User: A lone tryptophan sits among arginine-rich helices at this site on a bacterial holo-[acyl-carrier-protein] synthase. The binder is a nanobody, with both chains numbered sequentially rather than by an antibody scheme.

Target: MSLHGIGVDIVDIARIQRLLDRHGERFLARCFRPGELGSAADGRDRFGLAARVAGRWAVKEACLKAMGGDLRGIPYADIEVSREQGAGPSVTLHGRAAAAHADRGGGRILASLSHERRAAVGMVVIEG

Starting nanobody: EVQLVESGGGLVQAGGSLRLSCVASGIDLRNQLNAWYRQPPGNERDWVATIFNKIKMYADSVKGRFTVSRDNAKNTLYLQMNSLEPEDTATYYCWDDKYQIWGQGTLVTVSS

The predicted pose of the binder on its target:
């Protein structure tokens, strides 16, 4: 068993809130798949949305770092982050991200995230 | 001490190109949310483009003609403006979200 990669990223939740306030639909459409953020994505729980976005964003960035960092042309939506109630996040790769992962040898992708009032942290490990 | 300084504005004929620069000092632009805005004469400041990590977003009026980019080594934000139109005449400002600051602006005049 070996590790093929590791990545970590820290995201300021207030910055995500300002990004959502100014560019909401544009930002979300560029970065997330339909349904990826769950039913509350349309703003009914706006405070909680920024934290959810920040957490998933941190995992997407961590995943790109774990895969080698310079993966031009890979849309963030190709790195789908899901989190079921009571479970940690999981990563599903699509399109170019999936192809790049396979080309680098594949392997299981493990993810974790956490947040507090001001920041979210995402971490990704890729097993060999 | 913390400041953004735009440059590269000037007079250009319609159809021409200009590249604006915004040099940051006292702050690090790496992985920050930065933007370009413009203020046409006698009007409000309008959003033009935003860069955040690898994400670039553009106002509909400039999409396909303008490109925002950042050089982290030079701590500089850029706006490449192609196929300029008289309606692009404005003072262009750069913006840093972390410190909530504007540059002083650079004037772009597009003549027909």
């Amino acid at each position: 068993m070996s590790l093929h990669g590791i990545g970590v990223d820290i995201v300021d939740i207030a910055r995500i809130q300002r990004l959502l306030d100014r560019h909401g639909e544009r930002f979300l459409a560029r970065c997330f798949r339909p349904g990826e953020l769950g039913s509350a994505a349309d703003g009914r729980d706006r405070f909680g949305l920024a934290a959810r976005v920040a957490g998933r964003w941190a995992v997407k960035e961590a995943c790109l770092k774990a895969m080698g960092g310079d993966l031009r042309g890979i849309p963030y939506a190709d790195i789908e982050v899901s989190r079921e109630q009571g479970a940690g996040p999981s990563v599903t790769l699509h399109g170019r991200a999936a192809a790049a992962h396979a080309d680098r040898g594949g392997g299981r992708i493990l993810a974790s995230l956490s947040h507090e009032r001001r920041a979210a942290v995402g971490m990704v490990v890729i097993e060999g | 001490e913390v400041q953004l300084v735009e440059s590269g504005g000037g007079l250009v004929q319609a159809g021409g190109s200009l590249r604006l620069s915004c040099v940051a000092s006292g702050i690090d632009l790496r992985n920050q949310l930065n933007a370009w805005y413009r203020q046409p004469p006698g009007n409000e400041r309008d959003w033009v483009a935003t860069i955040f990590n690898k994400i670039k977003m553009y106002a509909d009026s400039v999409k396909g003609r303008f490109t925002v980019s950042r050089d982290n080594a030079k701590n500089t934000l850029y706006l490449q403006m192609n196929s300029l139109e008289p309606e692009d005449t404005a003072t262009y400002y750069c913006w840093d979200d972390k410190y909530q600051i504007w540059g002083q602006g650079t004037l772009v005049t597009v003549s027909s």

How do they meet?

Expert: The structures here are models, so every binding effect drawn from them is a prediction. That tryptophan is the target's Trp57. Along with nearby Leu19 and Phe27, it offers a hydrophobic surface to the binder's CDR2, chiefly Phe52 and Ile55. CDR1 lies against target Arg15, CDR3 reaches Arg18, and the framework meets Arg22, His23 and Arg26.

User: What happens on mutating the binder's aspartate 97 to glutamate, in CDR3?

Expert: It is predicted to be severely damaging. Asp97 rests against target Arg18 and forms a salt bridge with it, while the glutamate variant has no reliable placement on the target. The charge is unchanged, so the extra methylene probably spoils the fit.

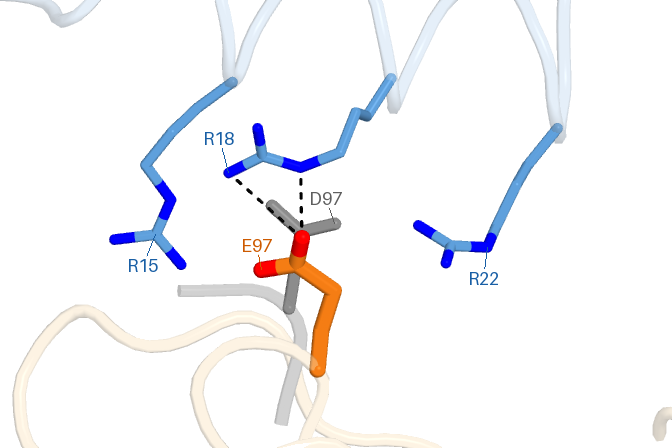
Aspartate 97 to glutamate near target Arg15, Arg18 and Arg22, with the old side chain gray, the new one orange and target residues blue. These views use one predicted model apiece and draw its polar contacts as dashes; the text counts only contacts that most of the models share.

User: And threonine 50 to serine with aspartate 97 to threonine?

Expert: This variant comes out far behind in the prediction, with its pose uncertain. In CDR2, Thr50 touches and hydrogen-bonds to target His23; serine retains the hydroxyl but lacks the methyl. Threonine at 97 has no charge to offer target Arg18. Either mutation could be responsible.

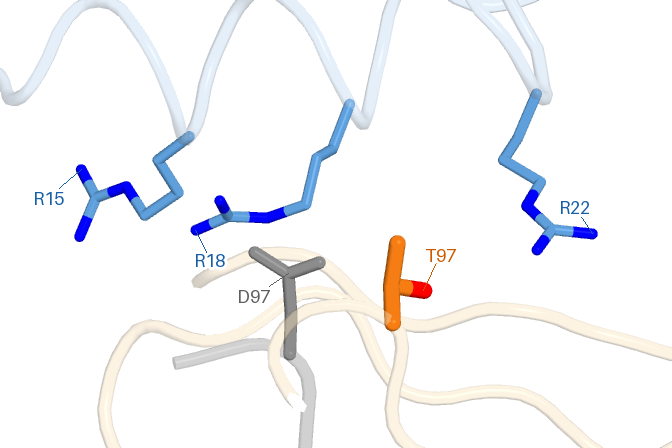
Aspartate 97 to threonine, beside target Arg15, Arg18 and Arg22.

User: What about glutamine 100 to aspartate, also in CDR3?

Expert: It is predicted to be tolerated, with essentially no change. Gln100 only grazes target Arg18, and aspartate makes no lasting contact, although binder Trp95 now meets target Arg22. A negative charge seems to add little without a partner in reach. The starting design remains the running best.

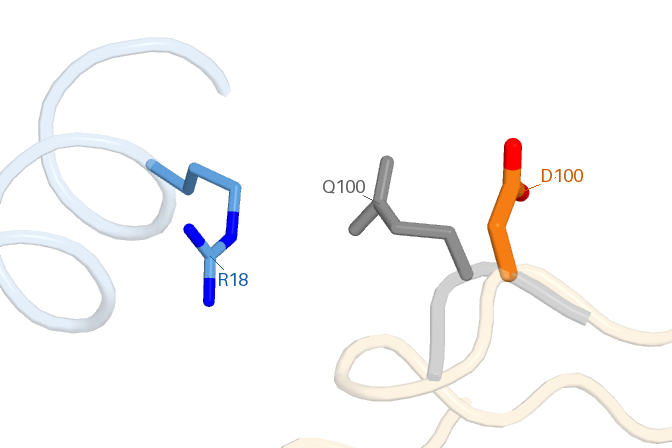
Glutamine 100 to aspartate, with target Arg18.

User: How does phenylalanine 52 to aspartate fare alongside aspartate 97 to arginine?

Expert: The pair is expected to reduce affinity sharply, and no dependable pose emerges. Phe52 nestles against target Arg15, Ile16, Leu19 and Trp57, a largely greasy pocket ill suited to a carboxylate. Arginine at 97 would face target Arg18 with a like charge. Both are plausible causes.

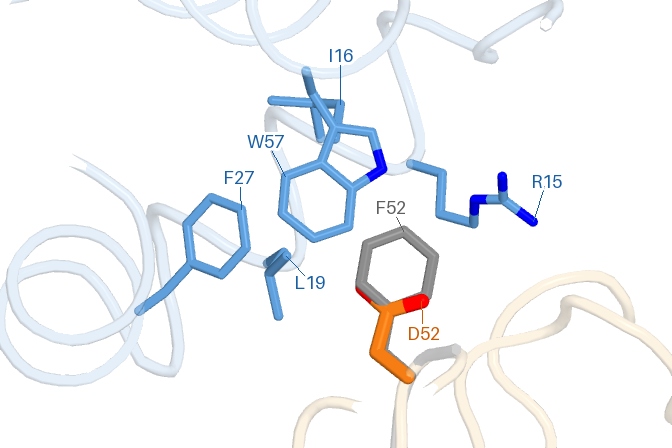
Phenylalanine 52 to aspartate, laid onto the earlier design's pose among target Arg15, Ile16, Leu19, Phe27 and Trp57.

User: Take asparagine 31 to serine, in CDR1, with isoleucine 55 to glutamine.

Expert: That variant underperforms badly in silico and cannot be placed with confidence. Asn31 bonds to target Arg15 through its backbone, which serine could also do. Ile55 sits against target Phe27, Cys31, Trp57 and Tyr76, so a polar amide there is the likelier problem, though this is not isolated.

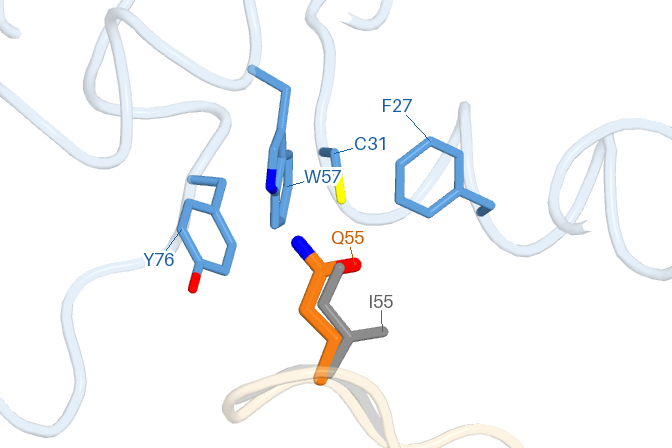
Isoleucine 55 to glutamine, laid onto the earlier design's pose near target Phe27, Cys31, Trp57 and Tyr76.

User: What of leucine 33 to lysine with lysine 54 to arginine?

Expert: Together they are expected to hurt greatly, again leaving the pose unresolved. Leu33, in CDR1, contacts target Arg15 and Leu19, and lysine would bring positive charge to an already positive helix. Lys54, in CDR2, leans on target Tyr76, and arginine preserves its charge. This variant cannot separate the two effects.

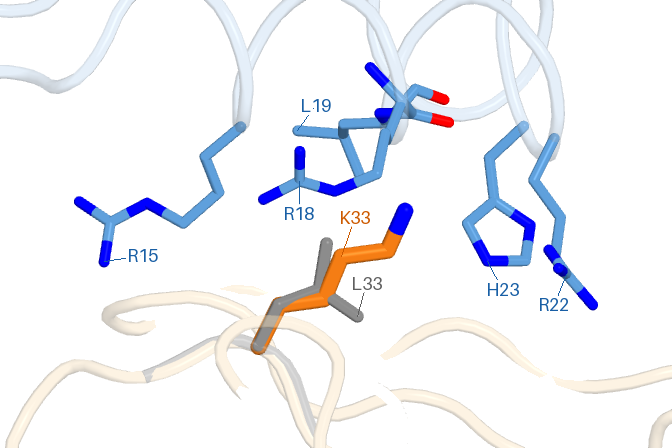
Leucine 33 to lysine, laid onto the earlier design's pose by target Arg15, Arg18, Leu19, Arg22 and His23.

User: And asparagine 53 to arginine, in CDR2?

Expert: It is predicted to be strongly advantageous and becomes the running best. Asn53 hydrogen-bonds to target Glu61. Arginine reaches a target strand, forming a salt bridge with Asp9 and a hydrogen bond to the Ile10 backbone, while also lying against Trp57. Its length and charge appear well matched to this acidic corner of a mostly basic site.

Neighbors adjust too. Binder Gln32 replaces Asn31 in bonding to target Arg15, Lys54 bonds to the target's Ile74 backbone, Ile55 meets target Arg30, and Phe52 leaves target Ile16.

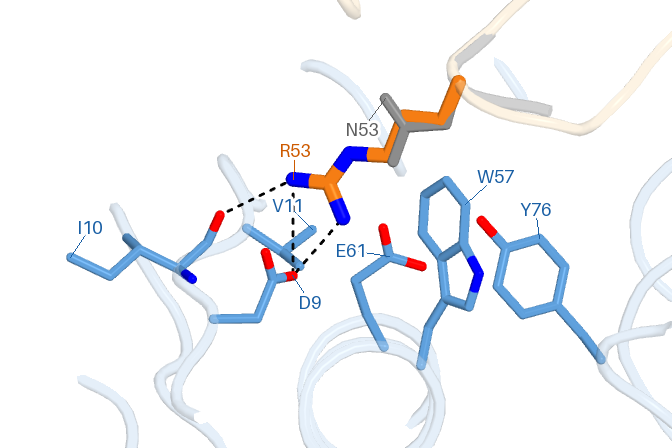
Asparagine 53 to arginine, with target Asp9, Ile10, Val11, Trp57, Glu61 and Tyr76.

User: From there, what does arginine 53 to tyrosine with aspartate 97 to tryptophan do?

Expert: The prediction puts it far behind the running best. The nanobody adopts another pose, with Tyr53 against target Ile10 and Glu116 and Trp97 just brushing target Ile6. The salt bridges to target Asp9 and Arg18 are gone, suggesting that aromatic bulk cannot replace these charge pairs.

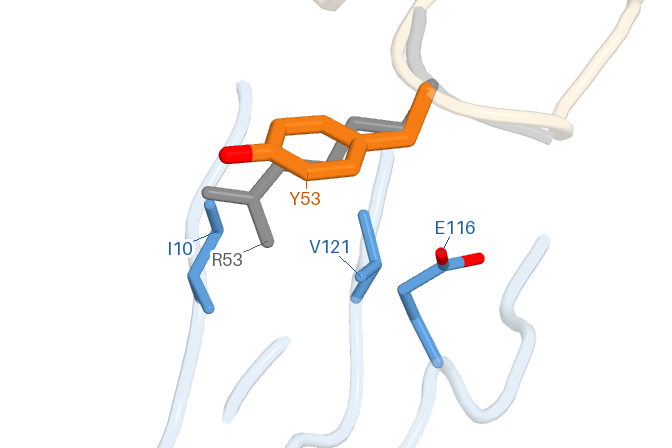
Arginine 53 to tyrosine near target Ile10, Glu116 and Val121, with the old binder laid onto the new pose.

User: How about lysine 54 to arginine with methionine 57 to leucine, both in CDR2?

Expert: This variant is expected to enhance affinity and takes over as the running best, retaining Arg53. Arg54 still rests on target Tyr76, adds Leu64, and hydrogen-bonds to the backbone of Leu71 instead of Ile74. Binder Leu57 keeps methionine's contacts with target His23, Arg26 and Phe27 and adds Arg30. Either may supply the gain. Arg54's presence here also points to Lys33 as the earlier liability, although the background differs.

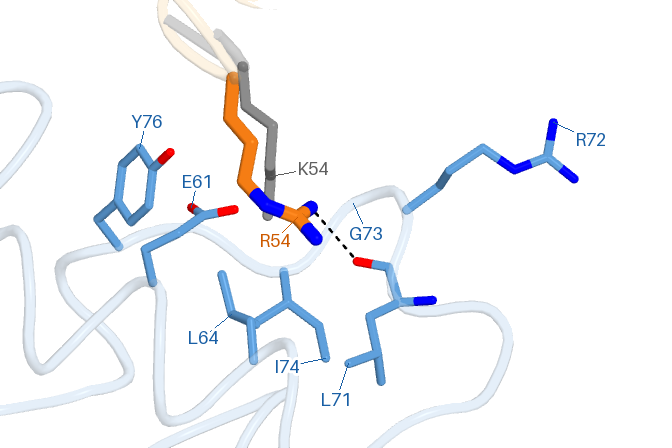
Lysine 54 to arginine, among target Glu61, Leu64, Leu71, Arg72, Gly73, Ile74 and Tyr76.

User: What follows from arginine 54 to valine with lysine 56 to tryptophan?

Expert: A large loss of affinity is predicted. Val54 keeps target Tyr76 but reaches neither Leu64 nor the Leu71 backbone. Binder Lys56, also in CDR2, bonds through its backbone to target Arg30, which tryptophan hardly touches. Both positions lose contacts, so the cost may be shared.

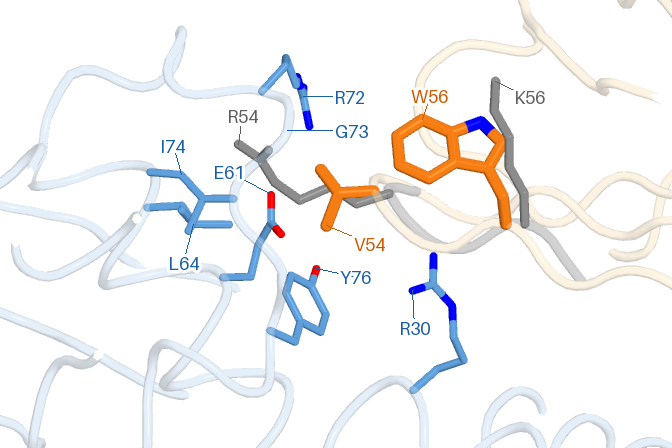
Arginine 54 to valine and lysine 56 to tryptophan, with target Arg30, Glu61, Leu64, Tyr76 and the Arg72 to Ile74 loop.

User: And arginine 53 to leucine alone?

Expert: Leucine underperforms the running best in silico. It contacts target Trp57 and Glu61 but gives up the Asp9 salt bridge and the Ile10 backbone bond, and binder Gln32 lets go of target Arg15. Arginine's polar tip evidently contributes something that hydrophobic contact cannot.

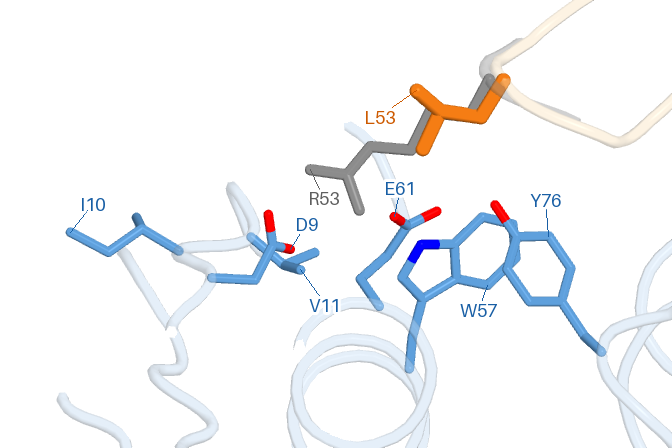
Arginine 53 to leucine, beside target Asp9, Ile10, Val11, Trp57, Glu61 and Tyr76.

User: What about arginine 54 to threonine alone?

Expert: That is expected to hurt considerably. Threonine hydrogen-bonds to target Tyr76 but loses Leu64 and the Leu71 backbone. As with valine, the side chain is probably too short to reach the target's loop.

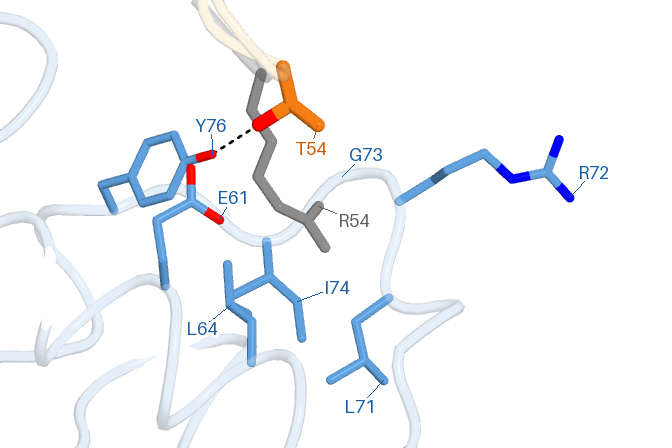
Arginine 54 to threonine, with target Glu61, Leu64, Tyr76 and the Leu71 to Ile74 loop.

User: Consider threonine 50 to alanine with phenylalanine 52 to tyrosine.

Expert: The combination is predicted to be highly damaging. Ala50 loses the hydrogen bond to target His23 and scarcely reaches it. Tyr52 retains target Arg15, Leu19 and Trp57, yet binder Arg54 slips off target Leu64 and Ile55 off target Trp57. The lost bond or the added hydroxyl could be displacing CDR2.

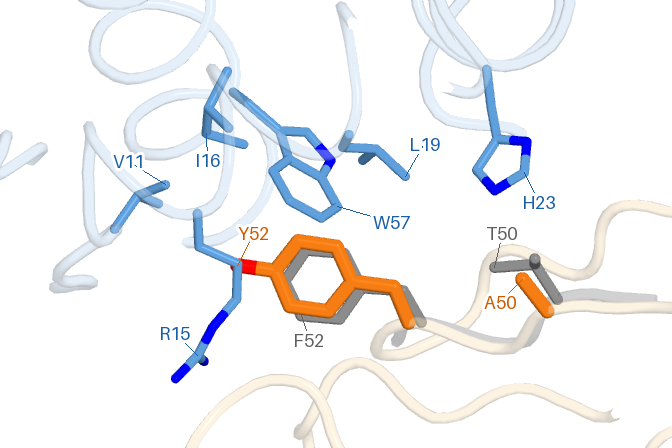
Phenylalanine 52 to tyrosine and threonine 50 to alanine, near target Val11, Arg15, Ile16, Leu19, His23 and Trp57.

User: And phenylalanine 52 to isoleucine with arginine 54 to tyrosine?

Expert: This one comes out behind in the prediction. Ile52 keeps the same target partners, Arg15, Leu19 and Trp57. Tyr54 lies against target Arg72, abandoning Leu64, Leu71 and Tyr76, and binder Asp97 loses a salt bridge it makes to target Arg15 in the running best. The contacts implicate position 54 more, without clearing isoleucine.

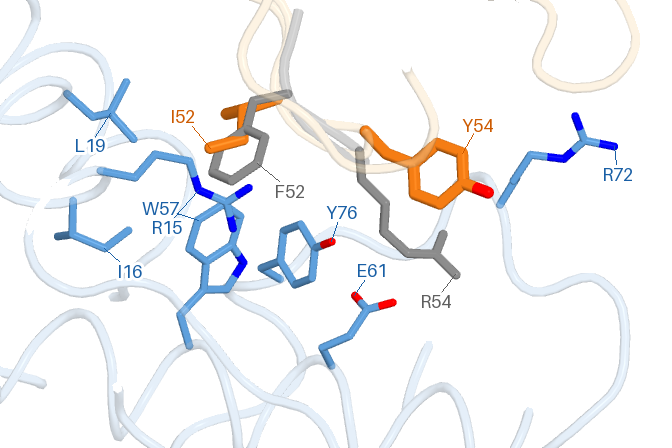
Arginine 54 to tyrosine and phenylalanine 52 to isoleucine, with target Arg15, Ile16, Leu19, Trp57, Glu61, Arg72 and Tyr76.

User: What does leucine 33 to valine with isoleucine 55 to leucine give?

Expert: It outperforms the running best in silico, and both mutations carry forward. Val33 preserves the contacts with target Arg15 and Leu19. Leu55 stays on target Phe27 and touches Leu19 and Arg30, leaving Cys31, Trp57 and Tyr76. Binder Asn31 and Arg54 gain backbone hydrogen bonds to target Arg15 and Tyr76 respectively, while binder Gln32 and Asp97 release Arg15. Reshaping these hydrophobic side chains may seat the loops better, but neither can be credited alone.

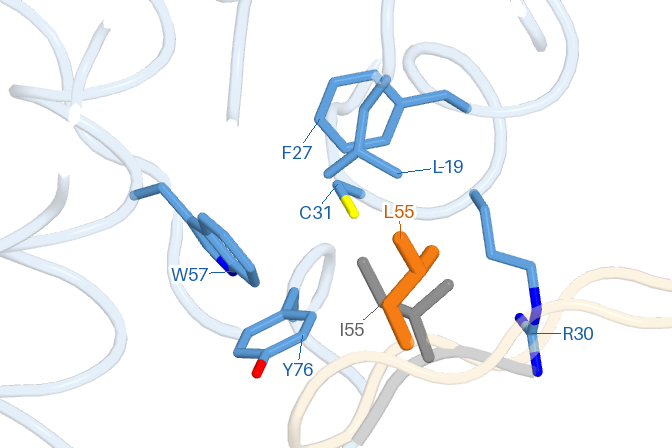
Isoleucine 55 to leucine, among target Leu19, Phe27, Arg30, Cys31, Trp57 and Tyr76.

User: And arginine 53 to valine with aspartate 97 to tyrosine?

Expert: These are expected to reduce affinity steeply. In the running best, Arg53 pairs with target Asp9 and Glu61, despite the like charge of nearby Arg15, and Asp97 pairs with target Arg18 and Arg22. The variant binds in a different modeled pose, Val53 skimming target Glu116 and Tyr97 skimming Ile6 and Gly7. Those charge pairs probably help fix the orientation.

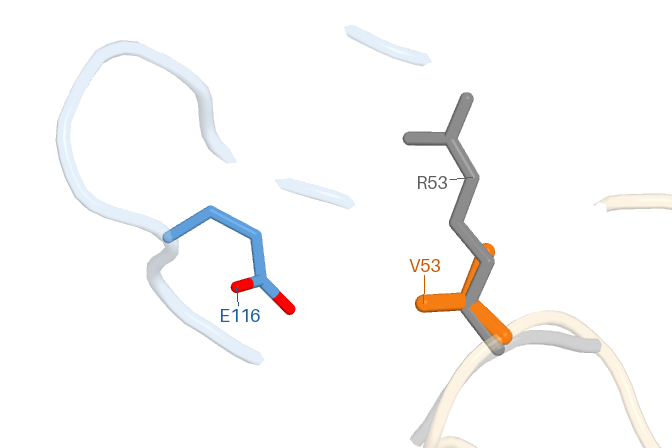
Arginine 53 to valine near target Glu116, with the old binder laid onto the new pose.

User: Which design is best overall?

Expert: The one combining leucine 33 to valine, asparagine 53 to arginine, lysine 54 to arginine, isoleucine 55 to leucine and methionine 57 to leucine. It comes out far ahead of the start in the prediction, with a confidently modeled interface.

Final nanobody: EVQLVESGGGLVQAGGSLRLSCVASGIDLRNQVNAWYRQPPGNERDWVATIFRRLKLYADSVKGRFTVSRDNAKNTLYLQMNSLEPEDTATYYCWDDKYQIWGQGTLVTVSS

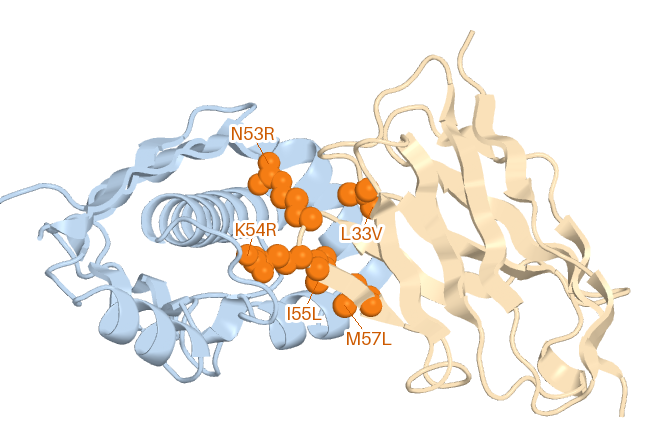
The whole final complex, with the target pale blue, the binder pale orange and side chains that differ from the start as orange spheres.

User: So what does this target want from a binder?

Expert: The predictions favor a hydrophobic center with well-placed charges around it. Binder Val33, Phe52, Leu55 and Leu57 cover the surface around target Leu19, Phe27 and Trp57. Arg53 reaches the target's acidic Asp9 and Glu61, and long Arg54 spans its Leu64, Tyr76 and Leu71 backbone. Along the target's basic face, binder Asp97 pairs with Arg18 and Arg22, framework Asp60 pairs with Arg26, and Thr50 bonds to His23.

They disfavor short side chains at binder position 54, losing the positive charge at 53, and replacing Asp97, even with glutamate. More tentatively, since the evidence comes from paired mutations, they argue against trimming Thr50 or putting polar or charged groups at 33, 52 and 55.